# Fitting a minibinder to a GNAT acetyltransferase

A surface that mixes charged side chains, aromatic rings and exposed backbone poses an awkward chemical problem. A binder has to cover the greasy parts while replacing the hydrogen bonds that polar groups lose when water is displaced. The target here, a GNAT family acetyltransferase from Lactobacillus iners, presented such a surface to a helical minibinder of 77 residues. All structures and outcomes below were predicted by a structural model and remain unverified by experiment.

Target sequence: MSRIYLRKIIPSDIKTLYKWGQDPLYHNTACFEKMTSMAQAKVATDCYMARKYSYAIVLAESKQMVGLIELYNHVPFNGAQPICEVGFLLQKDYWHQGLMKEAIDKIINFAFNKLELKQVWAVTFADNRNAQSFLEKYGFEYVKTVDTFIEEIFRKELYFVLTDR

Starting binder sequence: NKKLPRELLLKAGKISKEYSGNSQIGKKKILKVIEEFSKKNPEIKEVYEQITSLKKEEAYSKYQLIRMINAGISNLL

Backbone model:
Amino acid sequence: MSRIYLRKIIPSDIKTLYKWGQDPLYHNTACFEKMTSMAQAKVATDCYMARKYSYAIVLAESKQMVGLIELYNHVPFNGAQPICEVGFLLQKDYWHQGLMKEAIDKIINFAFNKLELKQVWAVTFADNRNAQSFLEKYGFEYVKTVDTFIEEIFRKELYFVLTDR
Amino acid sequence: NKKLPRELLLKAGKISKEYSGNSQIGKKKILKVIEEFSKKNPEIKEVYEQITSLKKEEAYSKYQLIRMINAGISNLL
């Protein structure tokens, strides 16, 4: 029995998204958008609501939103089939309890079985050891490291792939 | 040529910082930079055309656009 379920983002989620947008932890680890005003939080919430595969991770018992998980398209290369990247964020209080595995299980099953994708990609910063360890333990295979320059900071991103059997 | 993708990423990163909190304007400016580089490099042109074909998914953030550029240019797909 799963402790969480996934649902679409709703307008009342703005309070939780704003809280995460004010905390540099989520920007620094997951590139979550910074939010310094409720106006910015409203814009971001509306964007999440409009995205096709963006979901709140919700504790079944309390109905509390504790995370965010998305599938979004990568740019196909050389006519390859569309490839989705999974992006995820879990509120720190809920780390190390197996909840992210439960959420990833749901989105991977959806990606491989409902959308019939052959691969799902995940990208994490090189200094995000927790995400790196999680992806490796889950079964994602490292592919390459890419330098990125974002907001005038050079960072290294690790690209991982999970292939449908 | 890996030098051209690096220059593109540097410009996109600067725009991302300049328009922090103004994501719609930032996305438009980054797309314009991608378009300009696409005129000089067939790999970037292919990426640009694929990004613009996804127009109905306009809810992407400027950061996700940078990642799409990385994926398309880096031959991860």

Each trial edited the baseline, meaning the best design so far, and was compared with it. Residues belong to the binder unless marked as the target's.

## 1. Leu9→Asp/Leu77→Met

Leu9, in helix 1, grazed target Asp147 and Phe149, while the terminal Leu77 had no lasting partner. The pair was predicted to be harmful, and the starting design stayed. The variant could not be placed reliably on the target. Aspartate may have been a poor neighbour for another acid and an aromatic ring.

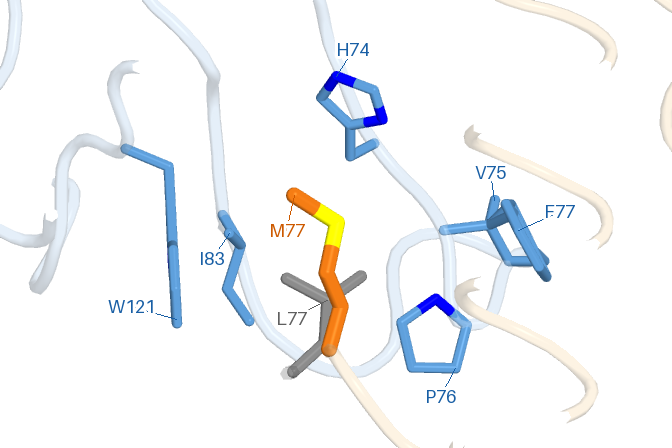
Leu77→Met near target Val75, Pro76 and Phe77, with the old side chain gray, the new one orange and target residues blue. Each close-up shows one of several predicted models, with close polar atoms joined by dashes; the discussion ignores those that don't recur across predictions.

## 2. Gln50→Leu/Arg67→Trp

Gln50, in helix 3, lay against target Val75 and Pro76, hydrogen-bonding to the proline's backbone. Arg67, in helix 4, formed salt bridges with target Glu85 and Glu157. Replacing both was predicted to be very harmful, and no dependable binding mode emerged. Leucine's side chain cannot hydrogen-bond and tryptophan carries no charge, so either loss could have mattered.

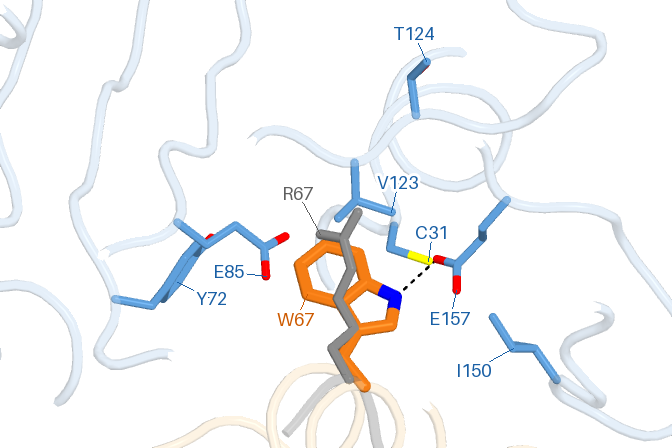
Arg67→Trp beside target Glu85, Val123 and Glu157.

## 3. Gly13→Phe/Gly21→Ser/Tyr60→Lys

Gly13, in helix 1, shared a backbone hydrogen bond with target Glu151. In the loops, Gly21 brushed target Gln40, and Tyr60 rested on target Tyr72 while bonding to the backbone of target Asn73. These edits were predicted to be harmful and left the binder's placement uncertain. Phenylalanine may have obstructed the close backbone approach, or lysine may have substituted poorly for a ring.

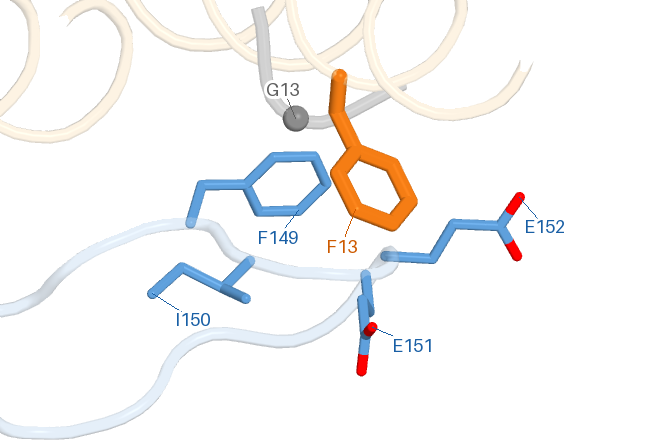
Gly13→Phe beside target Phe149, Ile150, Glu151 and Glu152.

## 4. Ala59→Val/Asn75→Asp

The loop residue Ala59 hydrogen-bonded through its backbone to target Arg51, and Asn75, in helix 4, leaned on target Phe77. The combination was predicted to be very helpful and became the baseline.

Val59 kept the backbone bond and added packing against target Cys47, whereas Asp75 had no stable contact. Elsewhere, Gln50 reached target Phe77 and Leu54 reached target Pro82. Valine's extra methyl groups plausibly filled a gap, although neither edit was tested alone.

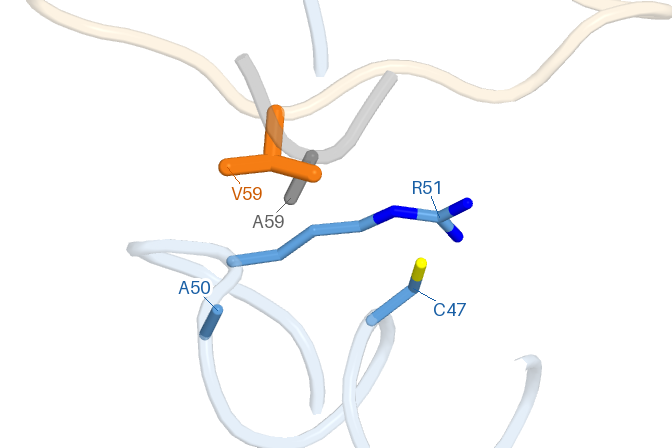
Ala59→Val beside target Cys47, Ala50 and Arg51.

## 5. Glu49→Asp/Gln50→Ala/Ile73→Leu

Gln50 now packed against target Phe77 and bonded to its backbone. Glu49 in helix 3 and Ile73 in helix 4 made no consistent target contact. This set was predicted to be very harmful. None of the replacements engaged the target, and Gly13 and Leu54 lost contacts, though Lys17 gained a salt bridge to target Glu152. Shortening Gln50 may have unsettled helix 3.

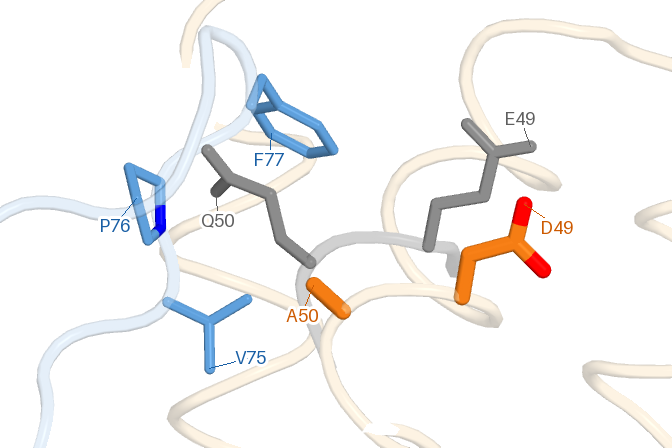
Gln50→Ala and Glu49→Asp near target Val75, Pro76 and Phe77.

## 6. Asn22→Gln/Ser53→Lys

Asn22 sat in a loop without a regular partner, and Ser53, in helix 3, skimmed target Phe77. Together the edits were predicted to be very harmful. Neither new side chain held the target, and Leu9, Leu54 and Ser74 lost packing against target Phe149, Pro82 and Val146, respectively. The local contacts did not explain these scattered losses.

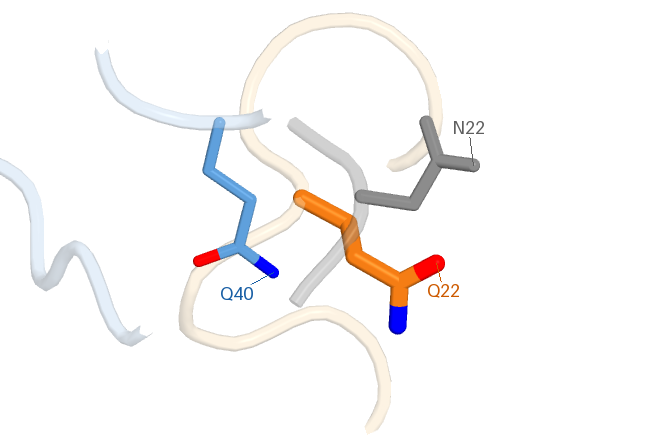
Asn22→Gln near target Gln40.

## 7. Ile51→Ala/Tyr63→Arg

Ile51, in helix 3, just reached target Val75. Tyr63, in helix 4, nestled among target His27, Cys31, Ile150 and Glu151, hydrogen-bonding to the last. The change was predicted to be very harmful, with no trustworthy arrangement of the complex. Flexible, charged arginine probably could not reproduce the ring's packing, though trimming Ile51 may have contributed.

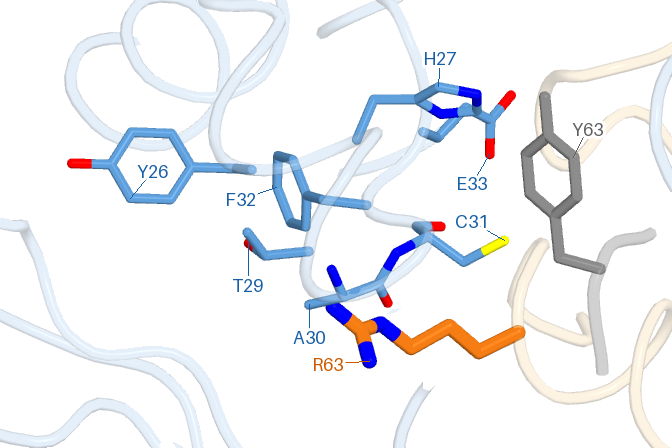
Tyr63→Arg, laid onto the earlier design's pose, near target His27, Cys31 and Glu33.

## 8. Asn22→Gln/Asn41→Ser

Neither of these loop asparagines touched the target consistently. The pair was predicted to be helpful, and both edits were carried forward. Gln22 only brushed target Glu33, and Ser41 had no partner. Met68 gained packing on target His74 and Asp75 a salt bridge to target Lys144, while Gln50 stopped packing on target Phe77.

The benefit therefore seemed indirect. Since trial 6 also introduced Gln22 into the same baseline, the difference lay with its companions: Lys53 may have hurt, Ser41 may have helped, or both.

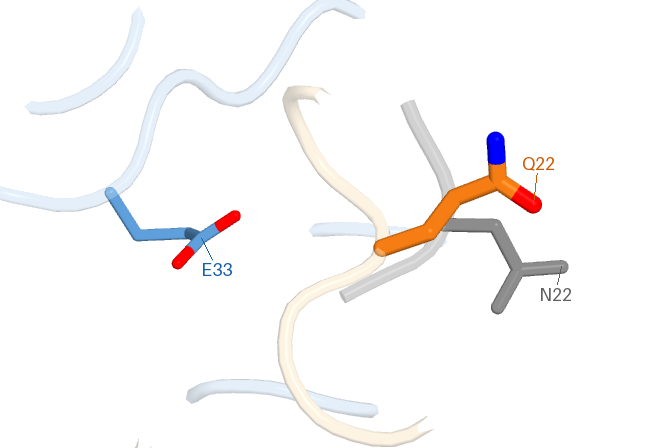
Asn22→Gln near target Glu33.

## 9. Arg6→Leu/Gln64→Asn/Met68→Tyr

Arg6, in helix 1, grazed target Phe154. In helix 4, Gln64 met target Tyr72 and bonded to the backbone of target Asn73, while Met68 covered target His74 and Val75. Predicted to be very harmful, the edits left no convincing docked structure. Asparagine may have been too short for the bond, or tyrosine too bulky for methionine's space.

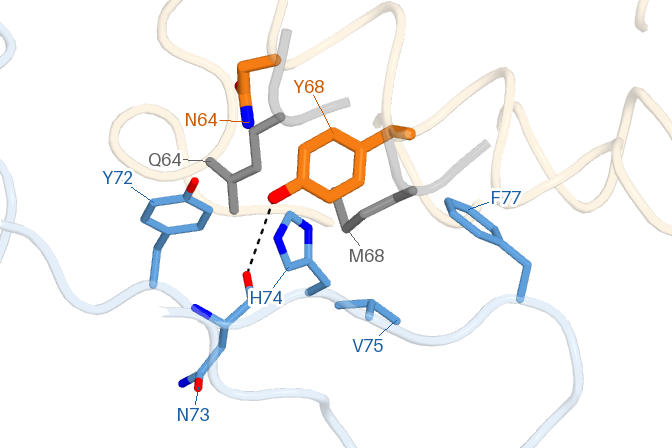
Met68→Tyr and Gln64→Asn beside target Tyr72, Asn73, His74 and Val75.

## 10. Tyr63→Arg/Asn70→Leu/Ser74→Val

Along helix 4, Tyr63 retained its earlier partners, Asn70 touched target Thr148, and Ser74 bonded to target Lys144 while resting on target Val146. This trio was predicted to be very harmful, and its position was unresolved. Arg63 was again a suspect, but valine also removed the hydroxyl that had bonded to the lysine.

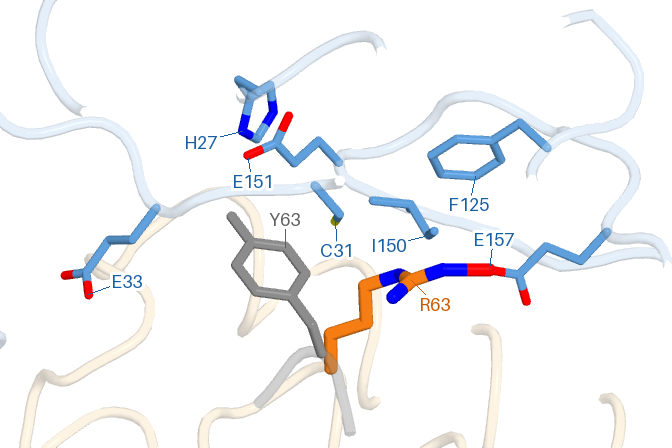
Tyr63→Arg among target His27, Cys31, Ile150 and Glu151.

## 11. Ser16→Met/Lys17→Tyr

In helix 1, Ser16 lay against target Glu151, and Lys17 against target Glu151 and Glu152. The substitutions were predicted to be very harmful. Both kept their contacts, and Met16 added target Ile150, but Gly13 lost its backbone bonds to both glutamates. The bulkier side chains may have wedged the backbones apart, costing more than the extra packing supplied.

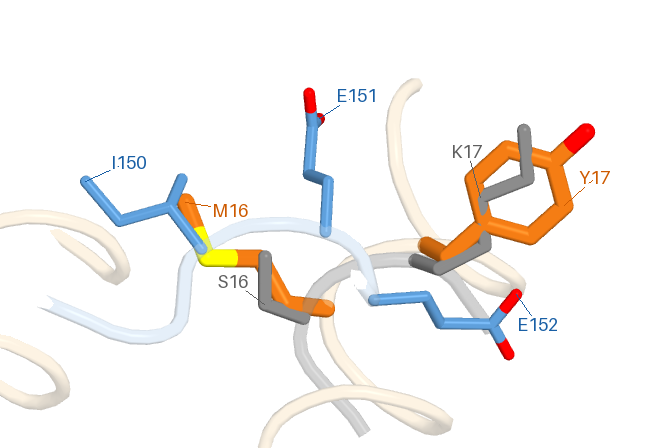
Lys17→Tyr and Ser16→Met beside target Ile150, Glu151 and Glu152.

## 12. Arg67→Ile/Ser74→Phe

Arg67 paired with target Glu85 and Glu157, bonded to target Tyr72, and packed against target His74 and Val123. Ser74 still met target Lys144 and Val146. Making both hydrophobic was predicted to be very harmful and yielded no reliable complex. As in trial 2, two target carboxylates may have been left without a compensating charge.

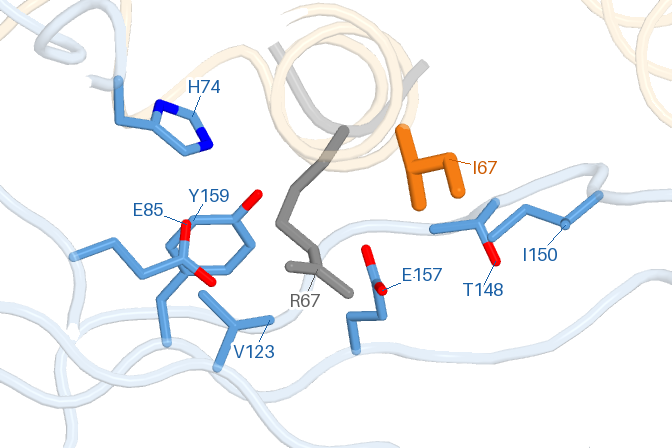
Arg67→Ile, laid onto the earlier design's pose, near target Glu85, Val123 and Glu157.

## 13. Leu10→Ile/Leu54→Tyr/Gln64→Met

Leu10, in helix 1, touched target Phe149 and Phe154, and Leu54, in helix 3, touched target Asn73 and Pro82. Gln64 held target Tyr72 and the backbone of target Asn73. The variant's edits were predicted to be very harmful.

Ile10 kept only target Phe149, Tyr54 lay along target Asn73 to Val75, and Met64 packed without hydrogen-bonding. Gly13 also lost its backbone bonds. New contacts elsewhere apparently could not make up for these losses.

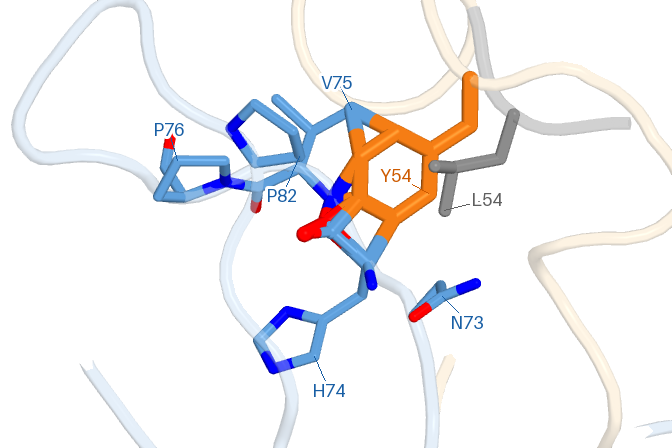
Leu54→Tyr beside target Asn73, His74, Val75 and Pro82.

## 14. Leu9→Ile/Lys55→Phe/Lys62→Met

Leu9 rested on target Thr148 and Phe149, Lys55 in helix 3 had no steady partner, and Lys62 in helix 4 formed a salt bridge with target Glu151. All three edits entered the baseline, as together they were predicted to be helpful.

Ile9 only grazed target Phe149 and Phe154, and neither Phe55 nor Met62 engaged the target. However, Glu58 gained packing on target Arg51 and a bond to the backbone of target Lys52, and Asn70 bonded to the backbone of target Phe149. A subtle repositioning may have outweighed the lost salt bridge.

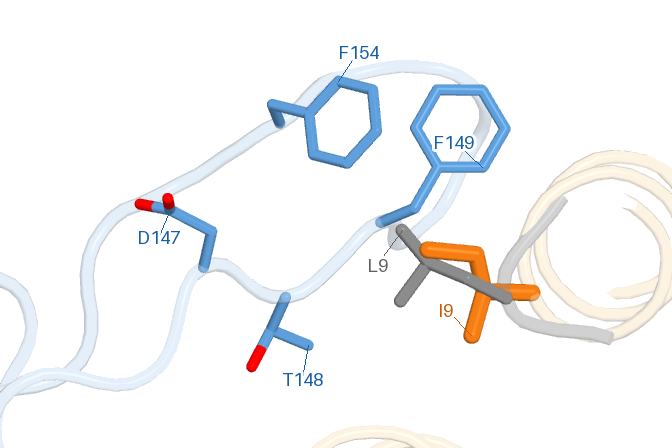
Leu9→Ile near target Thr148, Phe149 and Phe154.

## 15. Ser61→Glu/Ser74→Val

The loop residue Ser61 lightly touched target Arg51, while Ser74 bonded to target Lys144 and contacted target Val146. This pairing was predicted to be very harmful, and the binder found no well-defined seat. Every replacement of Ser74 so far had removed its hydroxyl and added bulk, a plausible shared cause, although other edits always came along.

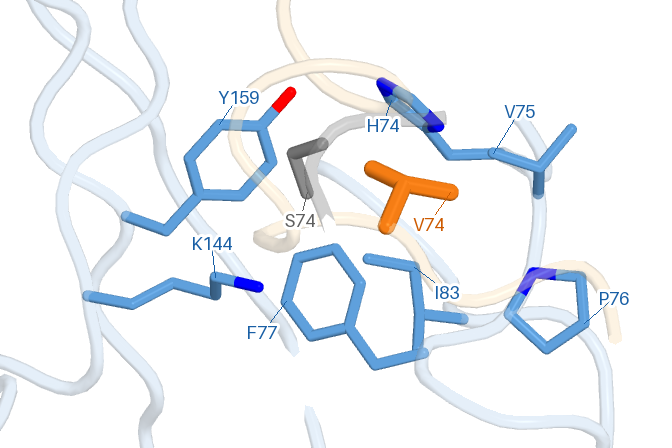
Ser74→Val, laid onto the earlier design's pose, near target Phe77, Lys144 and Tyr159.

## 16. Gln50→Ala/Val59→Ile

Gln50 lay on target Pro76, while Val59 touched target Cys47 and bonded through its backbone to target Arg51. The edits were predicted to be harmful. Ala50 scarcely reached target Val75, and Ile59 kept the bond but packed against target Ala50 instead. Neighbouring Glu58 lost its contacts, suggesting that isoleucine displaced the loop, though shortening Gln50 could also have been responsible.

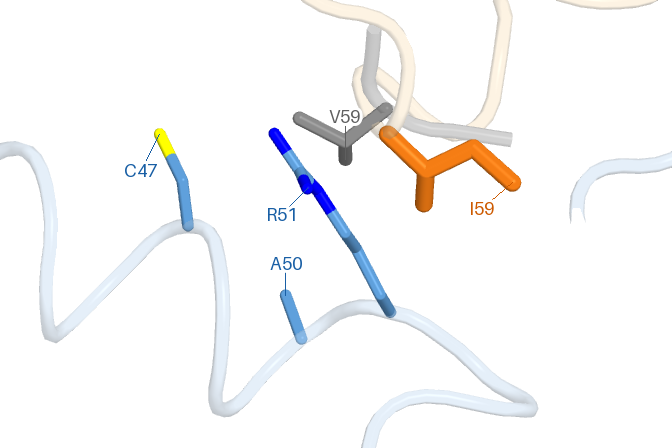
Val59→Ile beside target Cys47, Ala50 and Arg51.

## 17. Ser16→Glu/Val59→Ala/Asp75→Ala

Ser16 bonded to the backbone of target Glu151, Val59 met target Cys47 and Arg51, and Asp75 engaged target Asn78 and Lys144. Changing them was predicted to be harmful. Glu16 kept its bond but brought a like charge near target Glu151, Ala59 retained only the backbone bond, and Ala75 lost both partners. Repulsion, reduced packing and the missing salt bridge were all plausible costs.

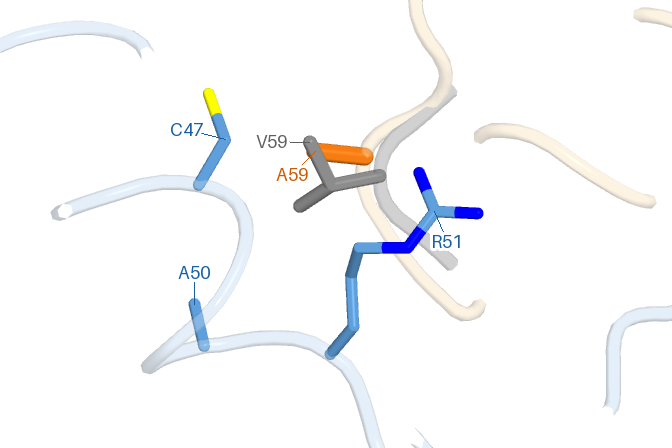
Val59→Ala beside target Cys47, Ala50 and Arg51.

## 18. Lys17→Leu/Gln50→Phe/Tyr63→Phe

Lys17 lay along target Glu151 and Glu152, and Gln50 on target Pro76. Tyr63 contacted target His27, Cys31, Glu33 and Ile150 and hydrogen-bonded to target Glu151. This combination was predicted to be very harmful.

Leu17 kept its packing and Phe50 spread across target Val75 to Phe77, but Phe63 held only target Cys31 and Ile150. Gly13, Ser20 and Gly21 also lost hydrogen bonds. Tyrosine's hydroxyl may have helped to position the ring, though its effect was not isolated.

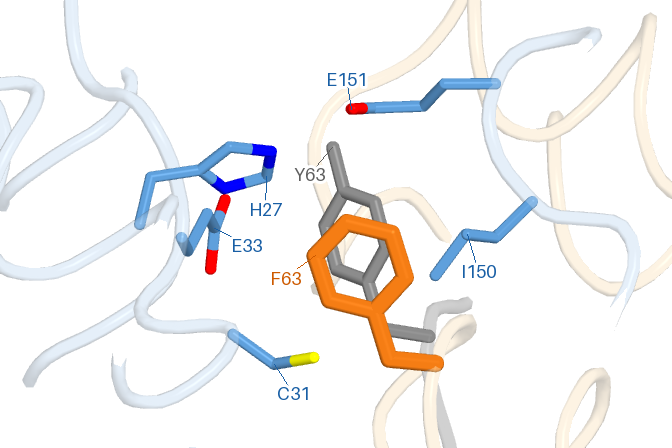
Tyr63→Phe among target His27, Cys31, Glu33, Ile150 and Glu151.

## What this target wants from a binder

The best design came from trial 14 and was predicted to be far better than the start. It carried Leu9→Ile/Asn22→Gln/Asn41→Ser/Lys55→Phe/Ala59→Val/Lys62→Met/Asn75→Asp.

Final binder sequence: NKKLPRELILKAGKISKEYSGQSQIGKKKILKVIEEFSKKSPEIKEVYEQITSLFKEEVYSMYQLIRMINAGISDLL

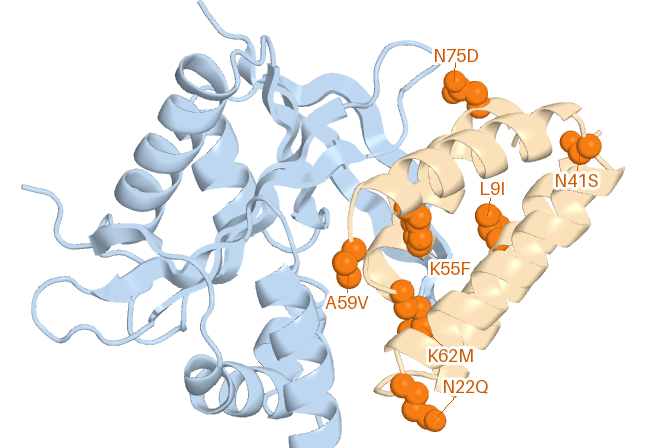
The whole final complex, with the target pale blue, the binder pale orange and side chains that differ from the start as orange spheres.

The predictions favored an interface centred on helix 4. There, Arg67 supplied positive charge to target Glu85 and Glu157, and Tyr63 offered both a ring for packing and a hydroxyl for target Glu151. Gln64 provided polar reach, and flexible Met68 covered target His74 and Val75. Small, polar Ser74 and acidic Asp75 together met target Lys144.

On the flanks, the predictions favored glycine at position 13, with a small serine at 16, allowing backbone bonds to target Glu151 and Glu152. They also favored leucines at 10 and 54, glutamine at 50, and valine over alanine or isoleucine at 59, facing target Cys47.

Because edits always came in groups, these preferences remain inferences. Taken together, the predictions argued against crowding helix 1, placing acids beside target acids, and trading the polar groups at positions 50, 63, 64, 67 and 74 for hydrophobic surface.